Engineer: This site mixes exposed hydrophobic side chains with charged ones, so a binder has to cover the greasy patches without stranding a charge. The target is L0084 of bacteriophage 933W, possibly a single domain of it: MALPDIDLVRIRRWCDARVPEQLWEQVKIEADVEARHVTIVEVRPPWDGQGDHTRFPIARLRYTQTTGLWSLYWRDRNLKFHAYDIPPTPTVQVLLDYIDDSGDPIFFG

The starting design is a 76-residue minibinder: SLREIEMEIVKRELLRIVERYEEELKKLSDEDARFLKKSELKAIARNKIFNPAESAEEIREIFDYVEERAERVMRQ

The predicted pose of the binder on its target:
């Protein structure tokens, strides 16, 4: 039960386009792929130079195999994800474009 | 007021970002430098100033407020 490969390519391409490549040492957007969802994370070096890079979840895309639909989730401060009020869609790019076009800061902070 | 205190926190953190990245910011185009400063301020606001918010609407309001203030500080 794998996520559709073409959708994963779209998600990763979207992530790579978020931050100019010359800034990736300071901030980068990555896709953490799991069995039924992809978590979009913001990656930054530790502020004091000690320890691992931080990986802060900003959004989640969930795929429902039985319907073939992707759903968008947002993350609260306690790292709990909640469904965003947008219809699920078979076209993950619609959700990615919405994150970009809405200007909603809950996905970028 | 509370908002004045929040503004001073934003100013202080922006100065720390400039100080931390001083040499790197000098190498960047104006556009890239602005991107990095704004990105760091949003992360700081999320983690230090407004982290108690728990609803989507509250989070939106907090980040809109921080972005407006960050833009004012960066124009100075």
């Amino acid at each position: 039960m794998a996520l559709p490969d073409i959708d994963l390519v779209r998600i990763r391409r979207w992530c790579d386009a978020r931050v100019p490549e010359q800034l990736w040492e300071q901030v980068k957007i990555e896709a953490d792929v799991e069995a039924r969802h992809v978590t979009i994370v913001e990656v930054r070096p530790p502020w004091d130079g000690q320890g691992d890079h931080t990986r802060f979840p900003i959004a989640r895309l969930r795929y429902t195999q039985t319907t073939g639909l992707w759903s968008l989730y947002w993350r609260d401060r306690n790292l709990k994800f909640h469904a965003y009020d947008i219809p699920p869609t078979p076209t993950v790019q619609v959700l990615l474009d919405y994150i970009d076009d809405s200007g909603d800061p809950i996905f970028f902070g | 007021s509370l908002r004045e205190i929040e503004m001073e926190i934003v100013k202080r953190e922006l100065l720390r970002i400039v100080e931390r990245y001083e040499e790197e910011l000098k190498k960047l185009s104006d556009e890239d430098a602005r991107f990095l400063k704004k990105s760091e301020l949003k992360a700081i606001a999320r983690n230090k100033i407004f982290n108690p918010a728990e609803s989507a609407e509250e989070i939106r309001e907090i980040f809109d407020y921080v972005e407006e203030r960050a833009e004012r500080v960066m124009r100075q």

Analyst: Every structure and outcome here is computed, and none comes from an assay.

Engineer: Evaluate the binder mutation A45V: better, worse or equivalent?

Analyst: A better binder, by prediction, and it becomes the current lead. The starting design has no reliable placement on the target, whereas Val45, in helix 2, rests against target Phe108. The larger hydrophobic side chain plausibly gives the helix a foothold on that ring.

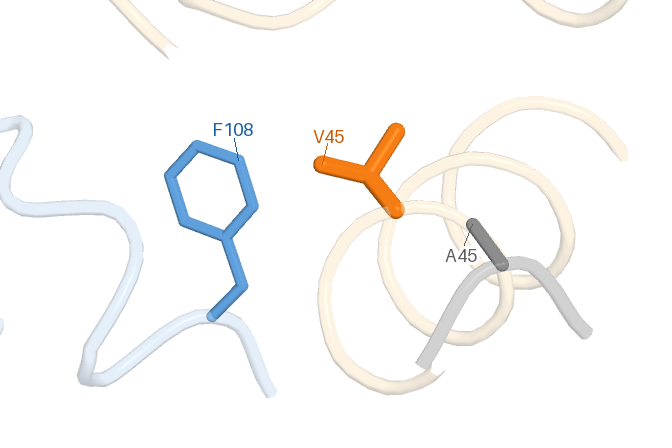
A45V beside target Phe108, with the old side chain gray, the new one orange and the target blue. Here and below, any dashes link polar atoms that lie close in one sampled model; the text follows the consensus of the predictions, so the two can differ.

Engineer: Characterise the effect of N51D on binding.

Analyst: Neutral: predicted binding is unaltered, and the lead stays. Either residue at this helix 2 position makes a backbone hydrogen bond to target Arg77, which may explain why the added charge matters little.

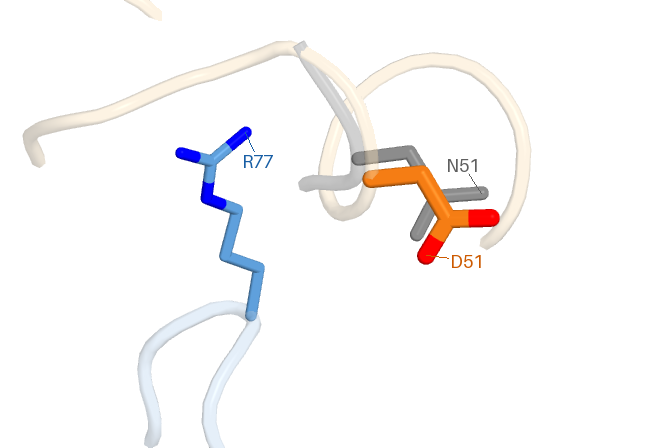
N51D with target Arg77.

Engineer: Does P52F with F63Y enhance affinity over the current lead?

Analyst: No, predicted affinity is comparable, so neither is kept. In helix 2, Pro52 grazes target Arg77, while Phe52 makes a backbone hydrogen bond to it. In helix 3, either ring at position 63 lies against target Pro105 and Phe108.

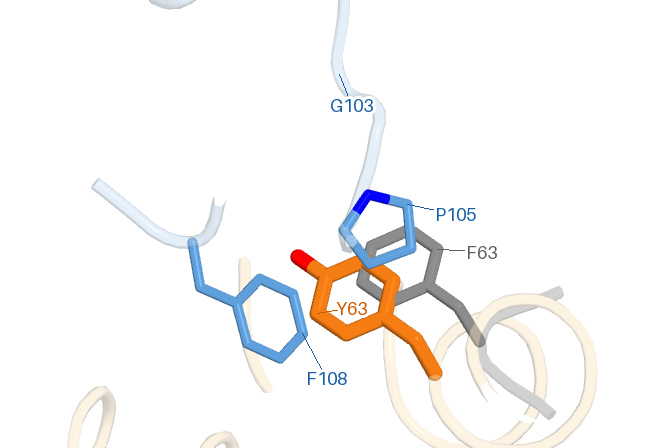
F63Y with target Gly103, Pro105 and Phe108.

Engineer: How does I44T with P52F rate?

Analyst: Equivalent in the prediction, and the lead is unchanged. Position 44 in helix 2 makes no lasting target contact either way. Phe52 gains its backbone bond to target Arg77 as binder Asn51 loses its own, perhaps an even trade.

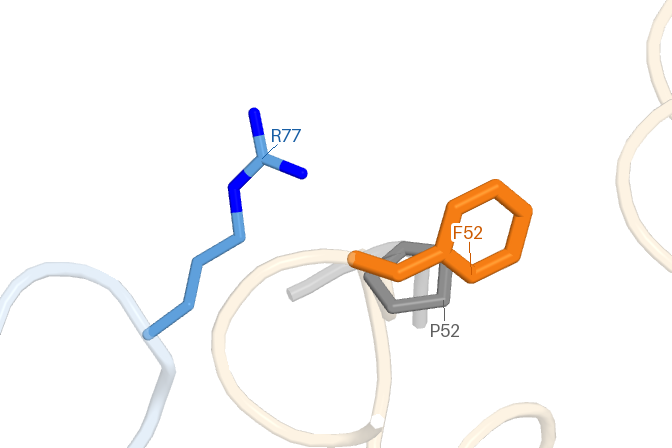
P52F with target Arg77.

Engineer: What is the effect of F35L with R75W?

Analyst: Strongly unfavourable: modelled binding suffers, and both are dropped. The binder no longer has a dependable pose. Its Phe35, in helix 2, covers target Val19, Pro20 and Leu23 in the lead, while its Arg75, in helix 3, has no stable partner. Losing the ring is the likelier cause, though the trial does not isolate it.

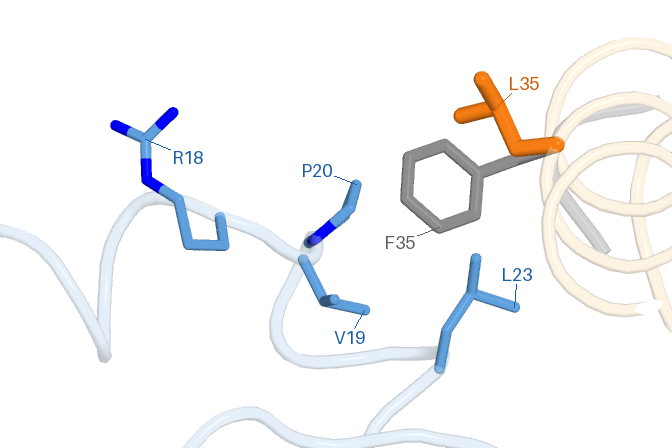
F35L with target Arg18, Val19, Pro20 and Leu23.

Engineer: Does L36F with E54W raise affinity?

Analyst: No, predicted affinity is greatly diminished, and the lead stands. In the lead, Leu36 of helix 2 fits against target Leu23 and Gln26, and the loop residue Glu54 forms a salt bridge with target Arg77. The variant cannot be placed with confidence. Added bulk, the lost charge or both could be responsible.

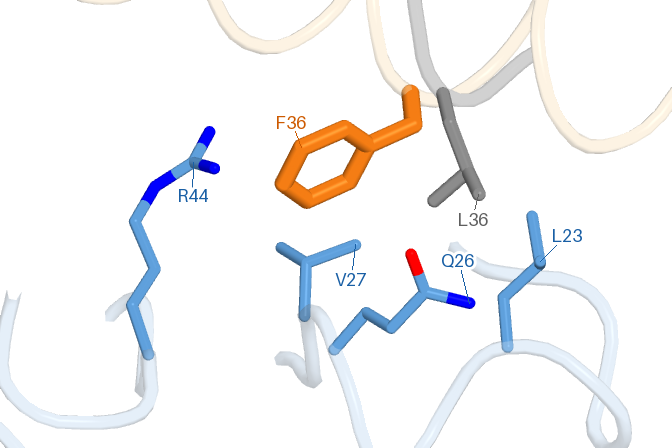
L36F with target Leu23, Gln26, Val27 and Arg44.

Engineer: Evaluate F63Y with A70F.

Analyst: A better predicted binder, and the new lead. Phe63 lies against target Pro105 and Phe108, but the pose shifts and neither new helix 3 ring holds a steady contact. Binder Lys11 gains a salt bridge to target Asp104 and, with binder Leu15, meets Pro105. Binder Asn51, Ala56 and Ile59 let go of target Arg77, Trp74 and Ile106, respectively. These contacts do not clearly explain the gain.

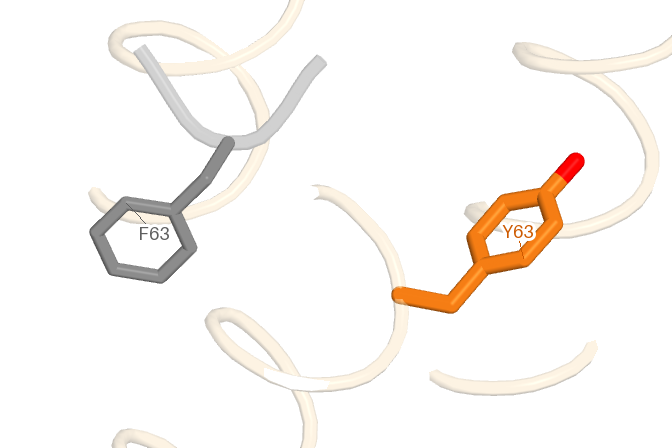
F63Y, with the old binder laid onto the new pose.

Engineer: Characterise I44T with P52F on this lead.

Analyst: Favourable: predicted binding improves, and both are kept. Thr44, like isoleucine, has no steady partner, while Phe52 turns proline's light touch on target Arg77 into a backbone hydrogen bond. The pose shifts again, undoing the contacts of binder Lys11 and Leu15. Binder Glu54 pairs with Arg77 and binder Ala56 returns to target Trp74, although binder Arg46 nears the like charge of target Arg44. The same pair is neutral on the earlier lead, so its value appears to depend on the background.

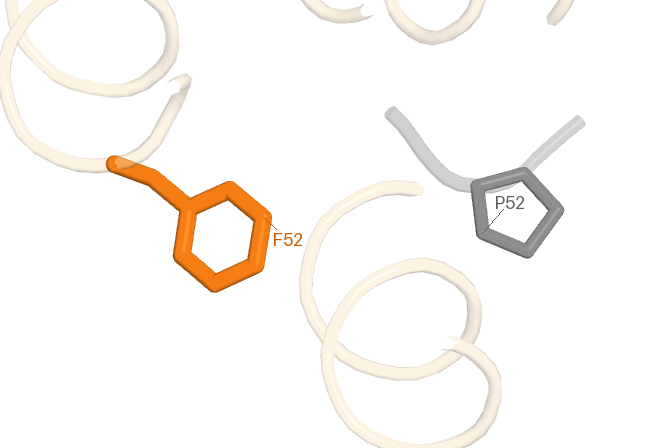
P52F, with the old binder superimposed on the new pose.

Engineer: Is affinity enhanced by L36R with N47D?

Analyst: No, it is predicted to fall sharply, so the lead stays. Leu36 sits against target Leu23 and Gln26, whereas Arg36 only brushes Gln26. Position 47, also in helix 2, skims target Phe56 either way. Binder Asp32 loses target Gln22 and Leu23, and binder Phe35 trades target Pro20 for Val27. A charge probably suits this partly hydrophobic spot poorly.

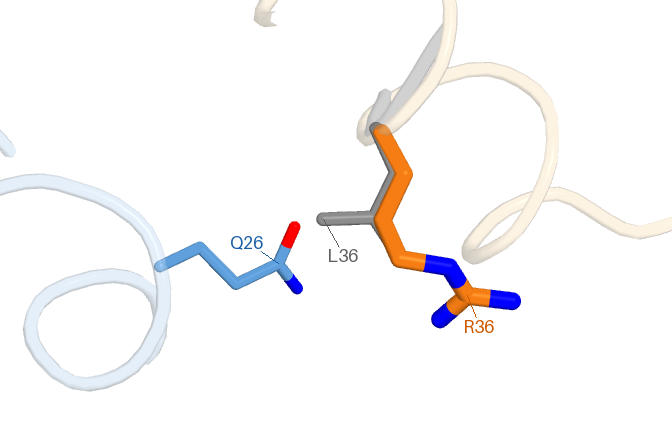
L36R with target Gln26, the old binder laid onto the new pose.

Engineer: Is L36N with S39Q better, worse or equivalent?

Analyst: A far worse binder, as modelled, and it is discarded. Asn36 loses leucine's packing and scarcely reaches target Gln26. In helix 2, Ser39 makes two hydrogen bonds to target Arg44. Gln39 loses the backbone one and leans on target Val27. Binder Asp32 and Phe35 change partners as in the previous trial, which suggests that removing Leu36 is the shared problem.

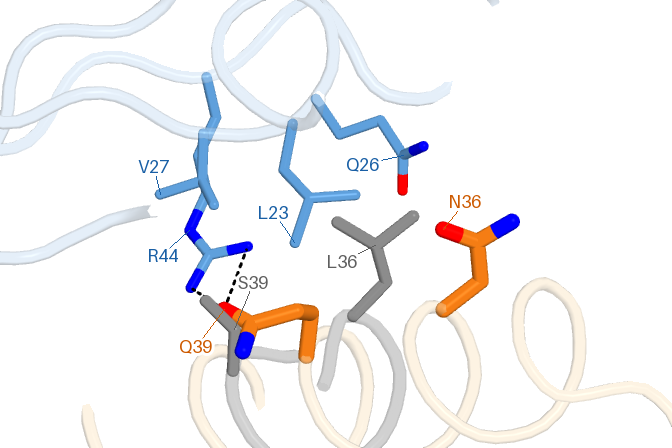
S39Q and L36N with target Leu23, Gln26, Val27 and Arg44.

Engineer: What does M7K with N51D do to binding?

Analyst: Computed binding improves, and both join the lead. Asn51 only grazes target Arg77 here, while Asp51 makes a backbone hydrogen bond to it. Position 7 in helix 1 has no lasting target contact before or after. An acid near arginine is plausible chemistry, but N51D alone is neutral on an earlier lead, so neither mutation can take the credit.

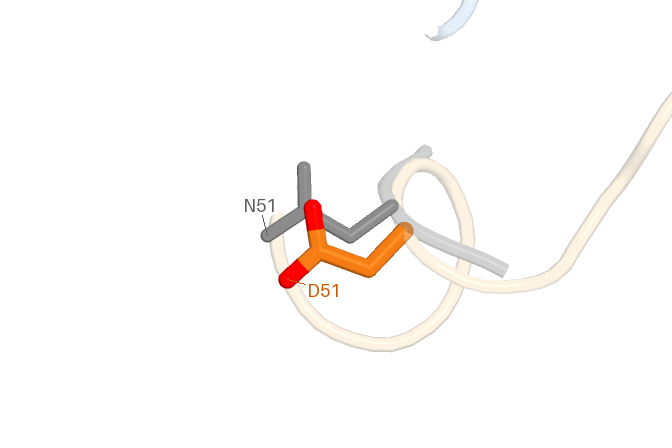
N51D in close-up.

Engineer: Does F35L with R60T show enhanced affinity?

Analyst: No, expected affinity is much diminished, and neither is kept. Leu35 retains target Pro20 and Leu23 but misses Val19, which phenylalanine reaches. In helix 3, Arg60 forms a salt bridge with target Asp104 and lies along Pro105. The short, neutral Thr60 loses the bridge and hardly meets the proline. Both positions may need the longer reach.

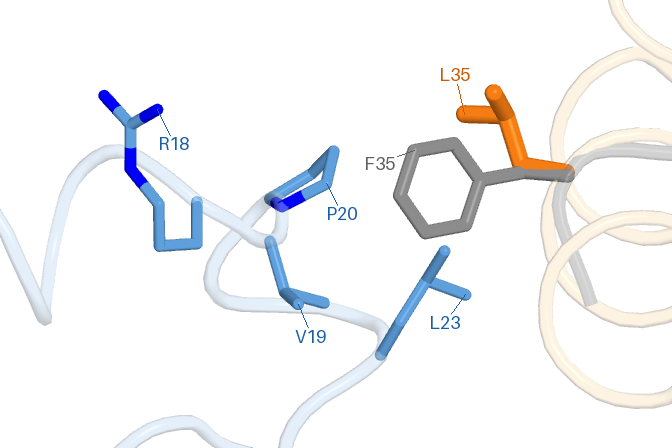
F35L with target Arg18, Val19, Pro20 and Leu23.

Engineer: Evaluate R46Y with F50D, both in helix 2.

Analyst: A far worse binder by prediction, so the lead holds. Tyr46 keeps arginine's packing against target Phe56 and Phe108, and adds target Gly109 and a hydrogen bond to target Arg75, but forfeits the salt bridge to target Glu42. Phe50 covers target Ile106, whereas Asp50 lies against target Arg77. Binder Val45 also leaves Phe108. The new contacts apparently cannot repay the lost charge pair and hydrophobic cover.

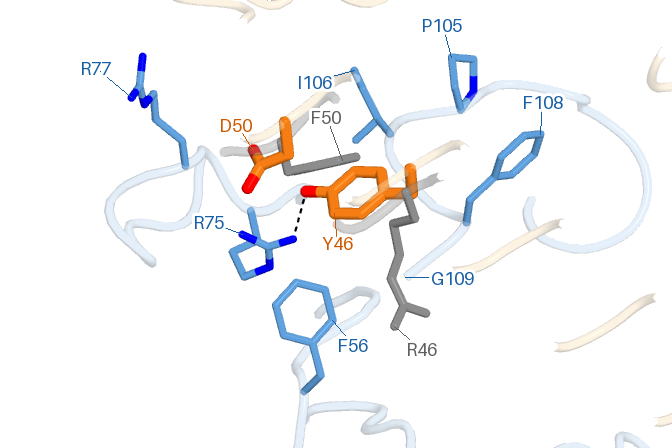
R46Y and F50D with target residues including Phe56, Arg75, Arg77, Ile106 and Phe108.

Engineer: Characterise D51N with F70Y.

Analyst: Neutral: modelled binding is unaltered, as is the lead. Asn51 keeps the backbone bond to target Arg77, so the acid seems dispensable. Binder Phe70 by now rests on target Phe108, and tyrosine does likewise.

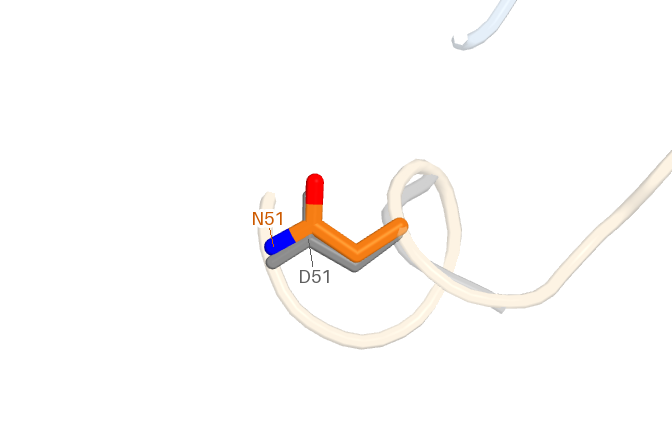
D51N in close-up.

Engineer: Does E40R with F52Y improve affinity?

Analyst: No, it is predicted to be comparable, and neither is adopted. Glu40 in helix 2 just reaches target Arg44. Arg40 lies against it, with repulsion perhaps offsetting the packing. Tyr52 loses phenylalanine's backbone bond to target Arg77, with no evident net cost.

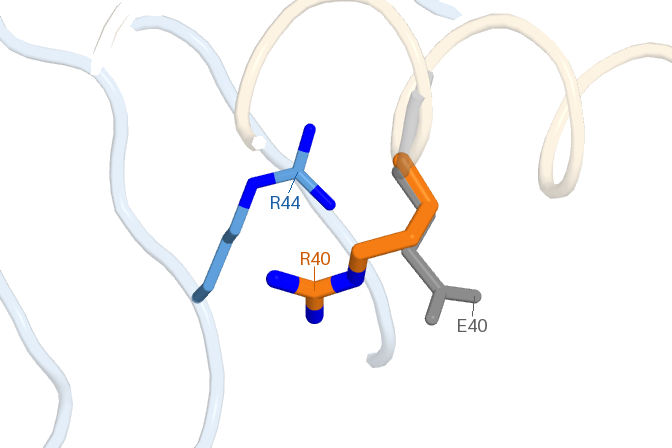
E40R with target Arg44.

Engineer: How does L36F with E54I rate?

Analyst: A worse predicted binder, so the lead remains. Phe36 meets target Gln26 and Val27, giving up leucine's contact with target Leu23. Ile54 cannot form glutamate's salt bridge to target Arg77. Binder Val45 and Arg60 also lose packing, so the cost may be spread across the interface.

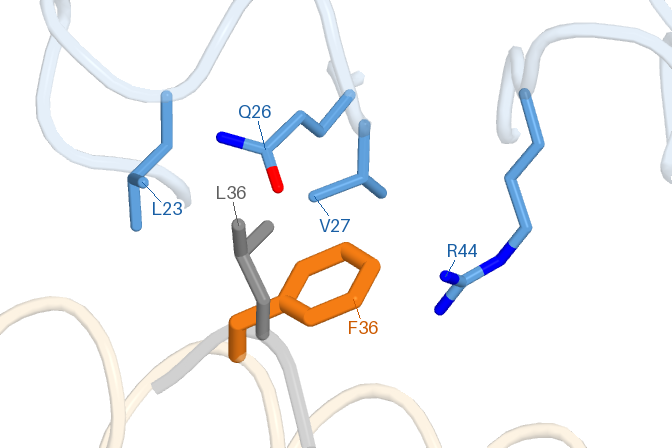
L36F with target Leu23, Gln26, Val27 and Arg44.

Engineer: What is the effect of N47F with F50Y?

Analyst: Unfavourable: predicted binding suffers, and both are dropped. Phe47 loses asparagine's faint contact with target Phe56. Tyr50 swaps packing against target Ile106 for a hydrogen bond to its backbone, and lies against target Phe56 and Arg75. Binder Arg60 loses its bridge to target Asp104. The added hydrogen bonding may not make up for those losses.

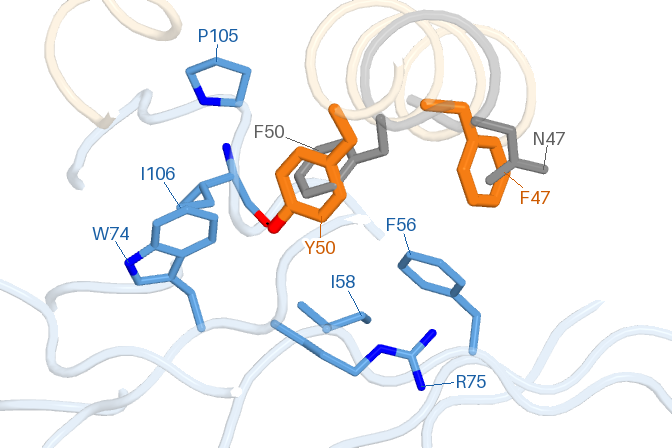
F50Y and N47F with target Phe56, Ile58, Trp74, Arg75, Pro105 and Ile106.

Engineer: Which design is best overall?

Analyst: The one carrying M7K, I44T, A45V, N51D, P52F, F63Y and A70F. It is predicted to bind far better than the start, with a confidently modelled interface: SLREIEKEIVKRELLRIVERYEEELKKLSDEDARFLKKSELKATVRNKIFDFAESAEEIREIYDYVEERFERVMRQ

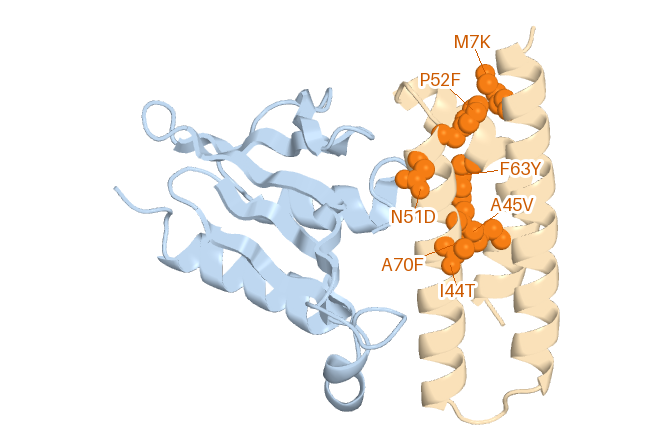
The final complex, with the target pale blue, the binder pale orange and side chains that differ from the start as orange spheres.

Engineer: What does this target want from a binder?

Analyst: The predictions favour hydrophobic cover on two patches. Binder Phe35 and Leu36 cover the region around target Val19, Pro20 and Leu23. Binder Val45, Ile49, Phe50, Ile59, Tyr63 and Phe70 gather around target Pro105, Ile106 and Phe108. Only valine at 45 has its benefit isolated.

Around those patches they favour complementary polar groups: binder Arg46, Glu54 and Arg60 pair with target Glu42, Arg77 and Asp104, and binder Asp32 and Ser39 hydrogen-bond to target Gln22 and Arg44. Binder positions 51 and 52 make backbone bonds and tolerate some variation.

The predictions argue against shrinking Phe35, putting polar or aromatic residues at 36, adding polarity at 50, or removing the salt bridges, though each warning rests on paired mutations.